# Nanobody design against a short-chain dehydrogenase/reductase

The target is a short-chain dehydrogenase/reductase (SDR) from Actinomycetes.

Target sequence: MLFSPRPSLSWIKPVLDTEASDLADALALNVIAAAAAVRAVLPEMRRHRRGSLLFTTGGAAVEPHRDRAASAIAYAAESAYVRMLHDALADQGVHAAQVTVVGPLGPGARHEPDAVAQQLWRLHTERDQSLVVLR

Starting nanobody, numbered sequentially along the chain: QVQLVESGGGLVQSGDSLRLSCTASGRIIDTNDLGWYRQAPGKRRELVADINFDGETAYADSVKGRFTISRDNTKDTVYLQMNSLKPEDTAVYYCNAWVDDSNSHYWGKGTQVTVSS

This is the structural model for those sequences.
Amino acid sequence: MLFSPRPSLSWIKPVLDTEASDLADALALNVIAAAAAVRAVLPEMRRHRRGSLLFTTGGAAVEPHRDRAASAIAYAAESAYVRMLHDALADQGVHAAQVTVVGPLGPGARHEPDAVAQQLWRLHTERDQSLVVLR
Amino acid sequence: QVQLVESGGGLVQSGDSLRLSCTASGRIIDTNDLGWYRQAPGKRRELVADINFDGETAYADSVKGRFTISRDNTKDTVYLQMNSLKPEDTAVYYCNAWVDDSNSHYWGKGTQVTVSS
Repeated sequence: MLFSPRPSLSWIKPVLDTEASDLADALALNVIAAAAAVRAVLPEMRRHRRGSLLFTTGGAAVEPHRDRAASAIAYAAESAYVRMLHDALADQGVHAAQVTVVGPLGPGARHEPDAVAQQLWRLHTERDQSLVVLR
Repeated sequence: QVQLVESGGGLVQSGDSLRLSCTASGRIIDTNDLGWYRQAPGKRRELVADINFDGETAYADSVKGRFTISRDNTKDTVYLQMNSLKPEDTAVYYCNAWVDDSNSHYWGKGTQVTVSS
């Protein structure tokens, strides 16, 4: 499973201007939807004792900014969730891992899409890390 | 809505300097990564330099030591100082703003830089 949702630009607000509804929407996208997807796929992975749960997060997961509060909060919660999944599933043949991409992703950008895809594939095959930060 | 306007391009001789400016509208210049890309004829657009919201910079190897990116959030402006220009630096230079939350790229219209030998 690869979970890589696209947040809304409407959530770009300073922490002092962030409304409860902004937080609710960001958490719904990055945490609640992630948990729903895991709940849907995990029973089969556990029965077969194999699978991968891969998550992408943006730079706010490791470098929060006060002017981008909703994403930073949602990514921190998502990262905690992935760590708990990793630890809980480690002896069940299911690998949970996160790739945090710090900086622009796109053709010709700091992070090429193919390079990010190769890191996700490596986590799927080598199963050696729960977190990779691409700087 | 985000708008980016480049200025400062032109025709110069090898070894000359140019300073590109990009003025942004909206709340984008001080909270997001800003960058300069270039596209030479027949080539794909490539990163030249970027600067993140903390002021950390990165450069393409071909320009490292010659080009400097900087930002002035009081003027909503990002700069590219280009020293020791070479004919190989000839390209259209684009200002880029990147919104991390959505991985959204915003582009200016570009400014032509031509370096004659």

Every structure here is predicted, and every change in binding is a computational model's assessment of those structures, not a measurement.

## CDR3 and the CDR2 salt bridge

What happens with N103V in the nanobody's CDR3? N103 rests against the target's L105 and hydrogen bonds to its backbone. Predicted binding is weaker, so the starting design remains the baseline. The mutant has no reliable bound structure, but valine's side chain cannot form hydrogen bonds, which may account for the loss.

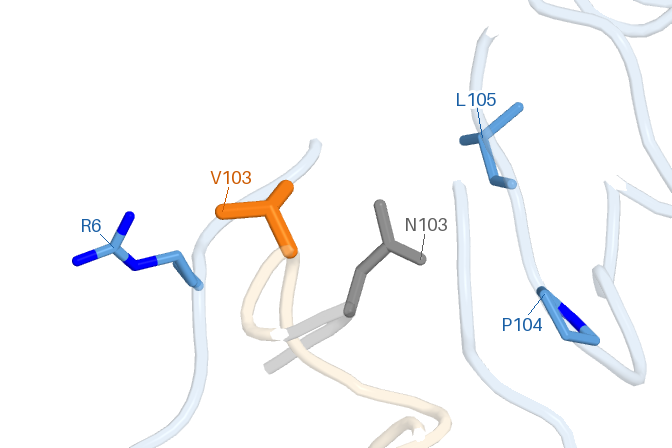
N103V near target residues R6, P104 and L105, with the old side chain in gray, the new one in orange and the target's residues in blue. Only one of the repeated predictions is pictured each time, with dashes for its possible hydrogen bonds; a bond that most other predictions lack is treated as absent in the text.

Can proline stand in for an acid in CDR2? D50P replaces an aspartate that forms a salt bridge with the target's R110. The calculation disfavors this mutant and cannot place it on the target with confidence. Proline has no charge to offer arginine and also constrains the backbone, and either could contribute.

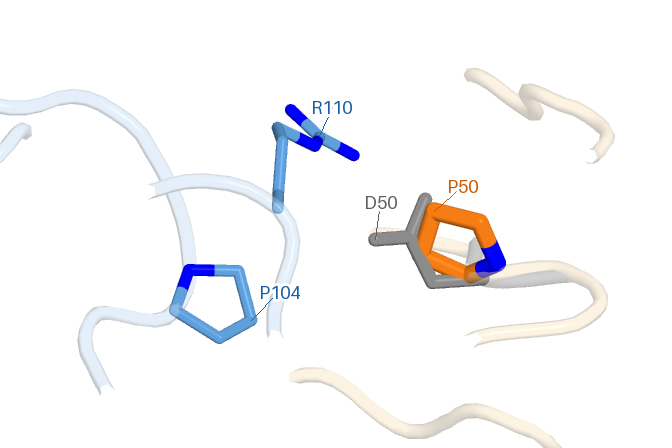
D50P laid onto the earlier design's pose, beside target residues P104 and R110.

What does an extra methyl group do in S102T? The original serine uses its backbone to hydrogen bond with the target's R6. Predicted binding is improved, and S102T enters the baseline. The threonine lies against the target's L9, and its slightly larger, branched side chain may fit this stretch of loop more snugly.

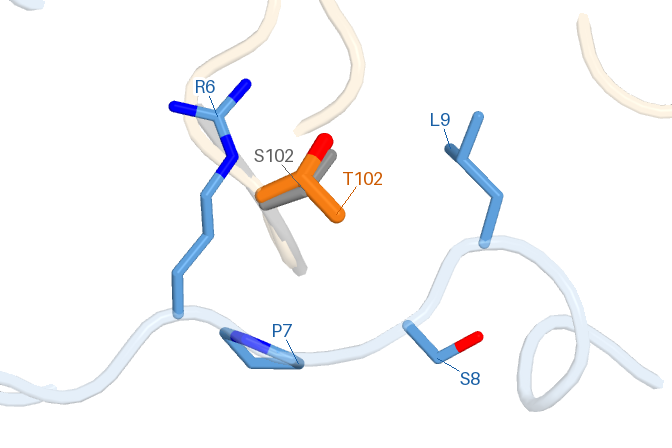
S102T alongside target residues R6, P7, S8 and L9.

How does an aromatic ring fare opposite the target's R110? D50Y puts tyrosine in place of the aspartate that pairs with it. This mutant is expected to be a much weaker binder and is set aside. No dependable pose emerges, so the reason is uncertain, though tyrosine both removes the negative charge and demands far more room.

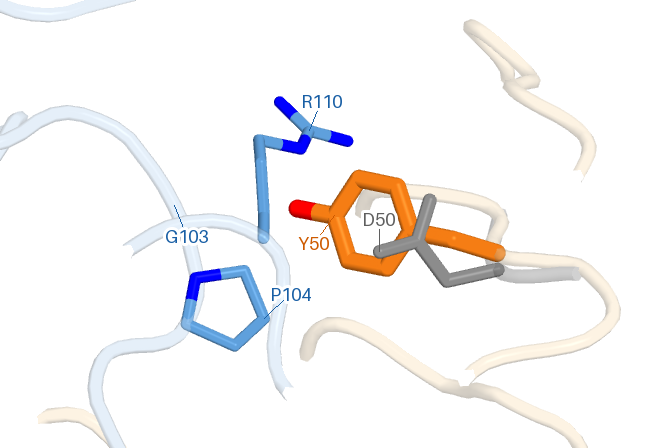
D50Y overlaid on the earlier design's pose, with target residues G103, P104 and R110.

## Around the target's H65 loop

What if two polar residues turn hydrophobic in T31I+D54F? In CDR1, T31 contacts the target's D67 and hydrogen bonds through its backbone to R68, while D54 in CDR2 only grazes the target's H65. The predicted effect is strongly positive, and both replacements are carried forward.

I31 makes just a glancing contact with R68, whereas F54 settles against H65. An aromatic ring is a plausible partner for histidine, and removing an acid near the target's E63 may help too. Because the replacements arrive together, neither can be given the credit alone.

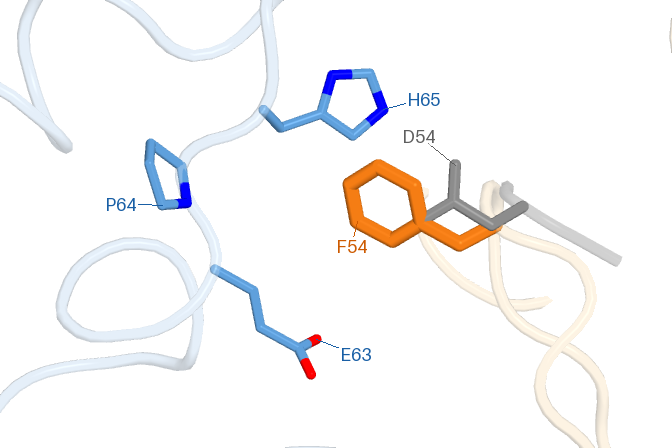
D54F with target residues E63, P64 and H65.

## CDR3 and position 50

Is a smaller ring enough at position 98? W98F shrinks the CDR3 tryptophan that lies across the target's G103 and P104. Predicted binding is sharply reduced, and W98 stays. The mutant's placement is too uncertain to read contacts from, but glycine and proline offer a shallow surface that tryptophan's broad face probably covers better.

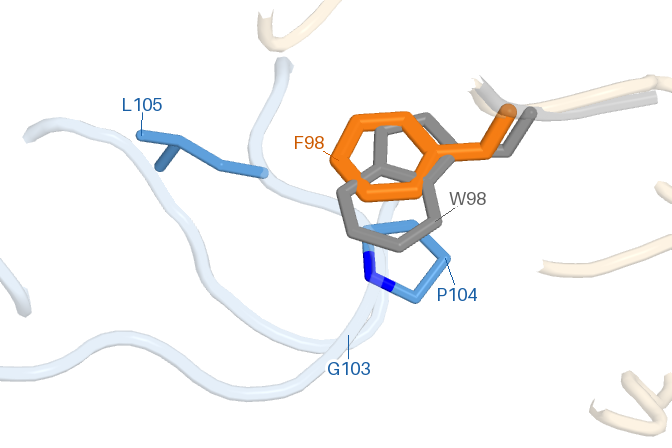
W98F next to target residues G103, P104 and L105.

What about a small polar side chain there, as in W98T? Again the residue replaced is the tryptophan covering the target's G103 and P104. The calculation strongly disfavors the mutant, leaving the baseline as it is. No trustworthy complex is predicted, and threonine presumably supplies too little surface to take over from the double ring.

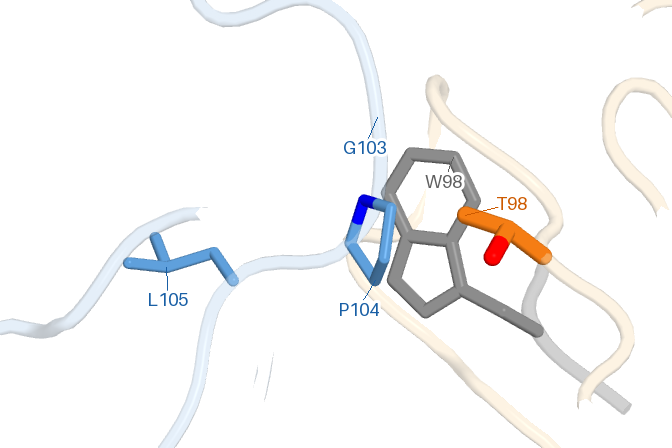
W98T next to target residues G103, P104 and L105.

How does a large hydrophobic group do at position 103? N103F replaces the asparagine that touches the target's L105 and bonds to its backbone. The predicted effect is negative, so the asparagine is kept.

F103 contacts the target's G58 instead. Elsewhere, the nanobody's N32 gains a hydrogen bond to R68, its D33 a salt bridge with R110, and its W98 a contact with L105. These additions do not compensate, and since valine also falls short, the asparagine's bond to the target backbone seems valuable.

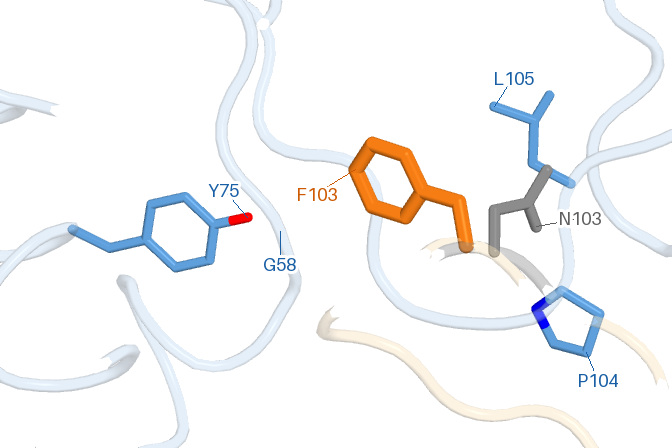
N103F among target residues G58, Y75, P104 and L105.

What happens if position 102 goes back to serine with T102S? In the current baseline, T102 touches the target's R6 and L9, and its backbone hydrogen bonds to R6. Predicted binding is reduced, and threonine remains. Serine still reaches L9 but loses the R6 interactions, which suggests that the methyl group helps seat the residue along this loop as a whole.

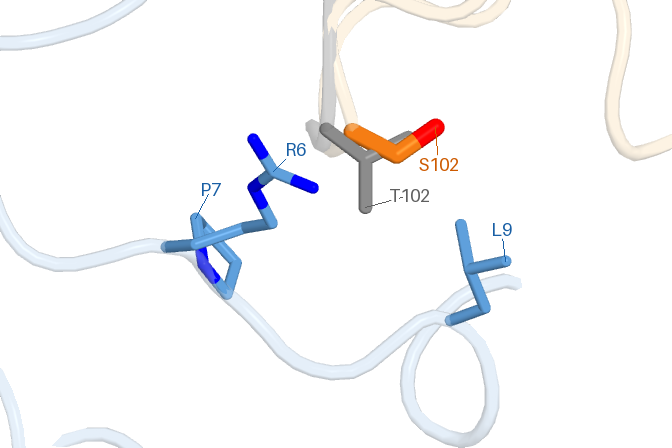
T102S alongside target residues R6, P7 and L9.

Does the length of the acid at position 50 matter? D50E keeps the charge that pairs with the target's R110 and adds one methylene group. Predicted binding is far weaker, so D50 is retained. The model finds no convincing bound arrangement. Taken with the proline and tyrosine mutants, this suggests that the site needs aspartate's short reach and that charge alone is not enough.

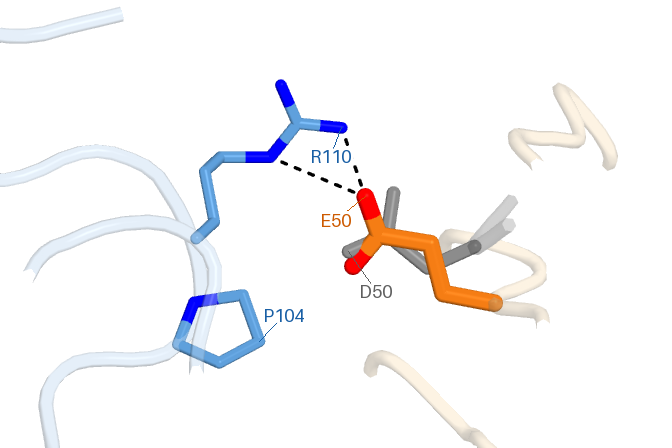
D50E with target residues P104 and R110.

## CDR1 and CDR2 along the H65 to R68 stretch

What does I29P do to CDR1? I29 nestles among the target's I12, K13, P14 and D67, and its backbone hydrogen bonds to R68. The mutant is heavily disfavored by the calculation and is dropped. P29 keeps no consistent contact with the target. Isoleucine appears to tie two target segments together, a job for which proline may be too compact and too restrictive of the backbone.

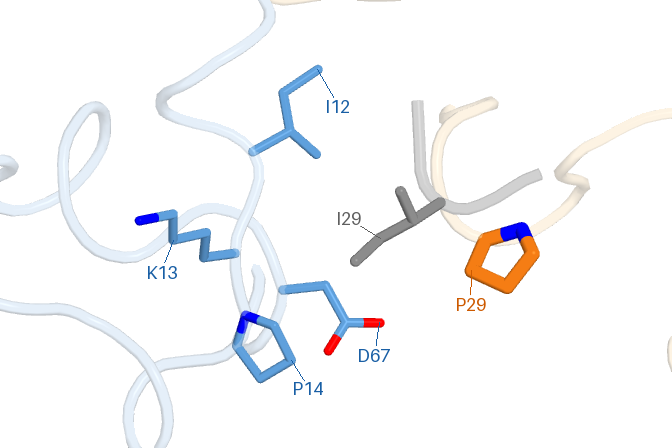
I29P among target residues I12, K13, P14 and D67.

Does position 53 need to be aromatic? F53L puts leucine in place of a phenylalanine that leans on the target's H65. Predicted binding is stronger, and F53L joins the baseline. Leucine touches the same histidine, so the contacts do not explain the gain. Perhaps the smaller side chain is easier to accommodate next to the nanobody's F54.

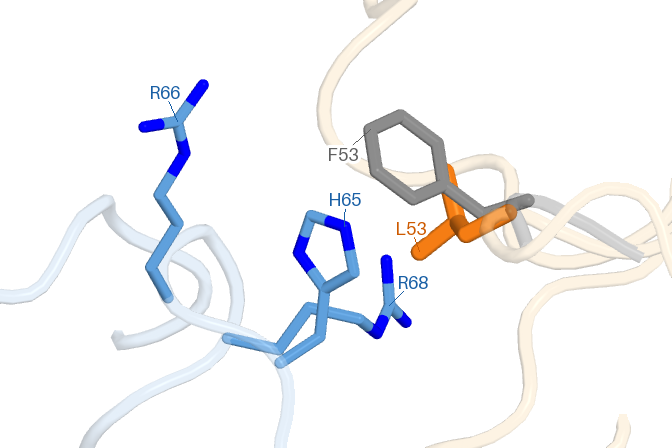
F53L near target residues H65, R66 and R68.

And if that leucine becomes proline? L53P changes the side chain against the target's H65 once more. The predicted effect is large and negative, and L53 stays.

P53 still meets H65, but CDR1 contacts shift. I29 loses its hold on the target's P14 and D67 and its backbone bond to R68, while I31 picks up D67 and N32 bonds to R68. Proline may alter how the loops sit together, with the cost paid at I29.

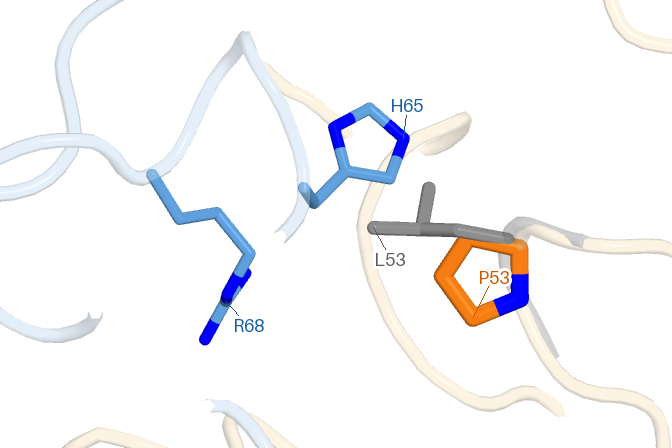
L53P near target residues H65 and R68.

## Across the three CDRs

How does the end of CDR3 respond to S104W+H105N? The nanobody's S104 only brushes the target's R6, while its H105 hydrogen bonds to the backbone of the target's L105. Predicted binding is greatly reduced, and neither replacement is kept. With no reliable structure and no single mutants, crowding by tryptophan and loss of the histidine's bond are both possible causes.

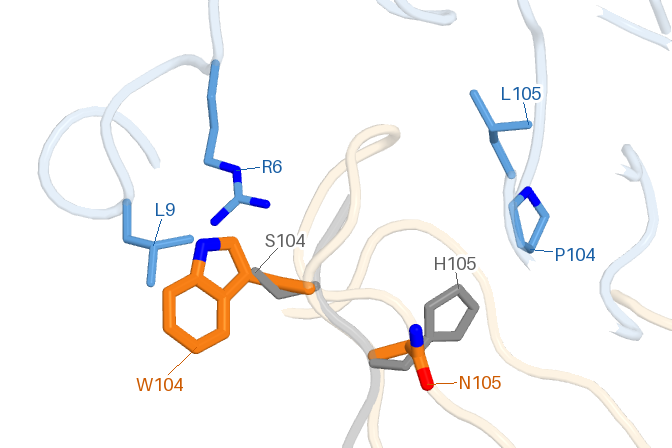
S104W+H105N with target residues R6, L9, P104 and L105.

What comes of F54H+E56Y in CDR2? F54 lies against the target's E63 and H65, and E56 holds a negative charge close to that of E63. Predicted binding is essentially unchanged, so the baseline stands.

H54 preserves the contacts with E63 and H65 and adds a hydrogen bond to the E63 backbone, while Y56 rests on E63. A new bond and the removal of a like charge look helpful, but the cost of taking polar groups out of water may offset them. The two replacements could also cancel each other.

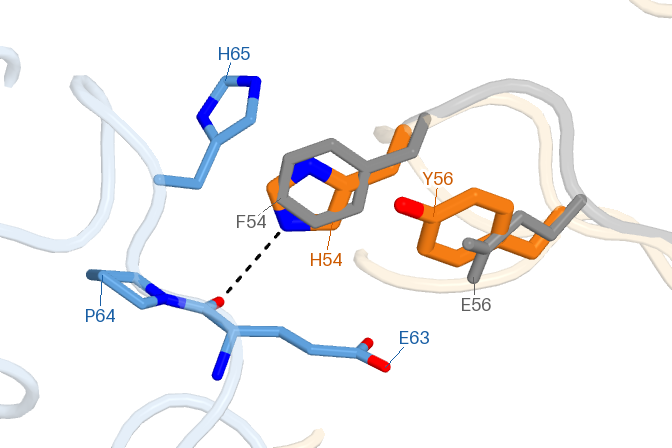
F54H+E56Y beside target residues E63, P64 and H65.

What is the effect of R27L in CDR1? The arginine has only faint contact with the target's hydrophobic L9 and I12. The mutant is expected to be a far weaker binder, and R27 is kept.

L27 finds no lasting partner on the target, and the shift seen with L53P recurs. I29 gives up the target's P14, D67 and R68, as I31 gains D67 and N32 bonds to R68. R27 may therefore matter more for the shape of its loop than for its own contacts.

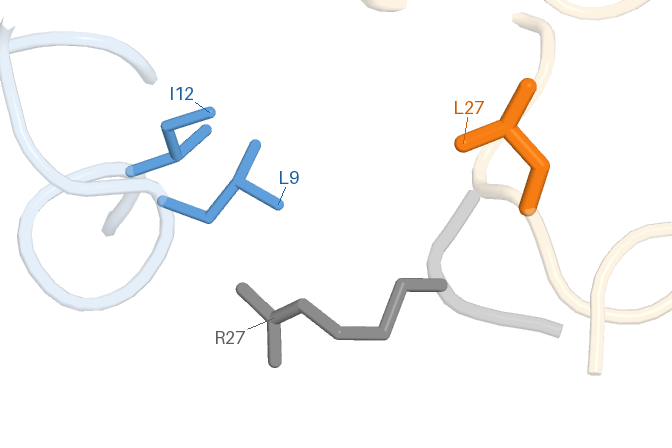
R27L with target residues L9 and I12.

Can tyrosine take over from a charged residue in CDR3? D101Y removes an aspartate that touches the target's I12, forms a salt bridge with R68 and hydrogen bonds to S71. The predicted effect is about neutral, and D101 remains in the baseline.

Y101 contacts the target's P7, W11, I12, S71 and Y75 and hydrogen bonds to the target's N30. The nanobody's N32 also gains a bond to R68, while T102 stops resting on R6. Broader packing seems roughly to repay the lost interactions.

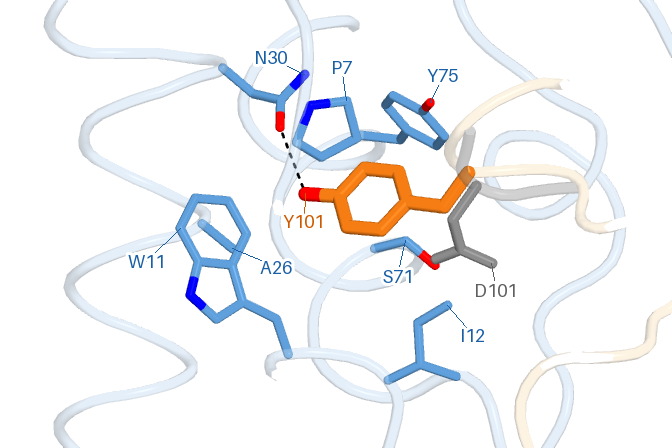
D101Y among target residues P7, W11, I12, A26, N30, S71 and Y75.

How does a long, charged side chain fare at position 98? W98R replaces the tryptophan over the target's G103 and P104. The calculation disfavors it by a wide margin, and the baseline is unaltered. As with phenylalanine and threonine, the bound pose is uncertain. Arginine lacks the broad ring system this patch appears to prefer, and its charge may be an added burden.

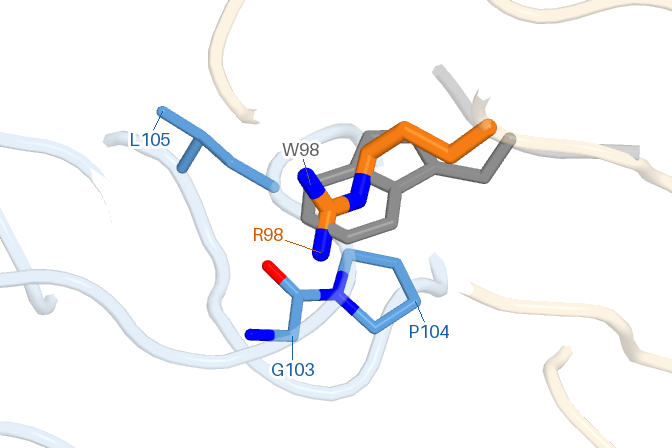
W98R next to target residues G103, P104 and L105.

## The interface as a whole

The best design is T31I+F53L+D54F+S102T. It is expected to be a much stronger binder than the starting nanobody, and its interface is predicted with confidence.

Final sequence: QVQLVESGGGLVQSGDSLRLSCTASGRIIDINDLGWYRQAPGKRRELVADINLFGETAYADSVKGRFTISRDNTKDTVYLQMNSLKPEDTAVYYCNAWVDDTNSHYWGKGTQVTVSS

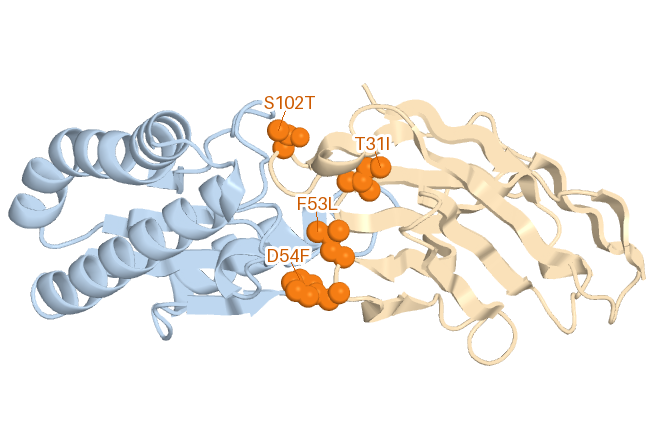
The whole final complex, with the target in pale blue, the nanobody in pale orange and the side chains that differ from the start as orange spheres.

Along the target's G103 to E112 loop, the predictions favor a nanobody with a broad tryptophan at 98, a short aspartate at 50 facing R110, and a hydrogen-bonding asparagine at 103. The nanobody's H105 may play a similar bonding role, though it is changed only as part of a pair. Framework residues Y37, R44 and L47 also contact this loop but are untested.

Near the target's H65, the predictions favor leucine at 53 and phenylalanine at 54, the latter introduced together with I31. Toward the target's N-terminal loop and R68, they favor a branched hydrophobic isoleucine at 29, arginine at 27 and threonine over serine at 102. Position 101 accepts either an aspartate for the salt bridge or a tyrosine for packing.

The calculations argue against proline at 29, 50 or 53, hydrophobic replacements at 27 or 103, and even conservative changes at 50 and 98. Mutants that pull I29 away from the target are predicted to bind much more weakly, even when new contacts appear nearby.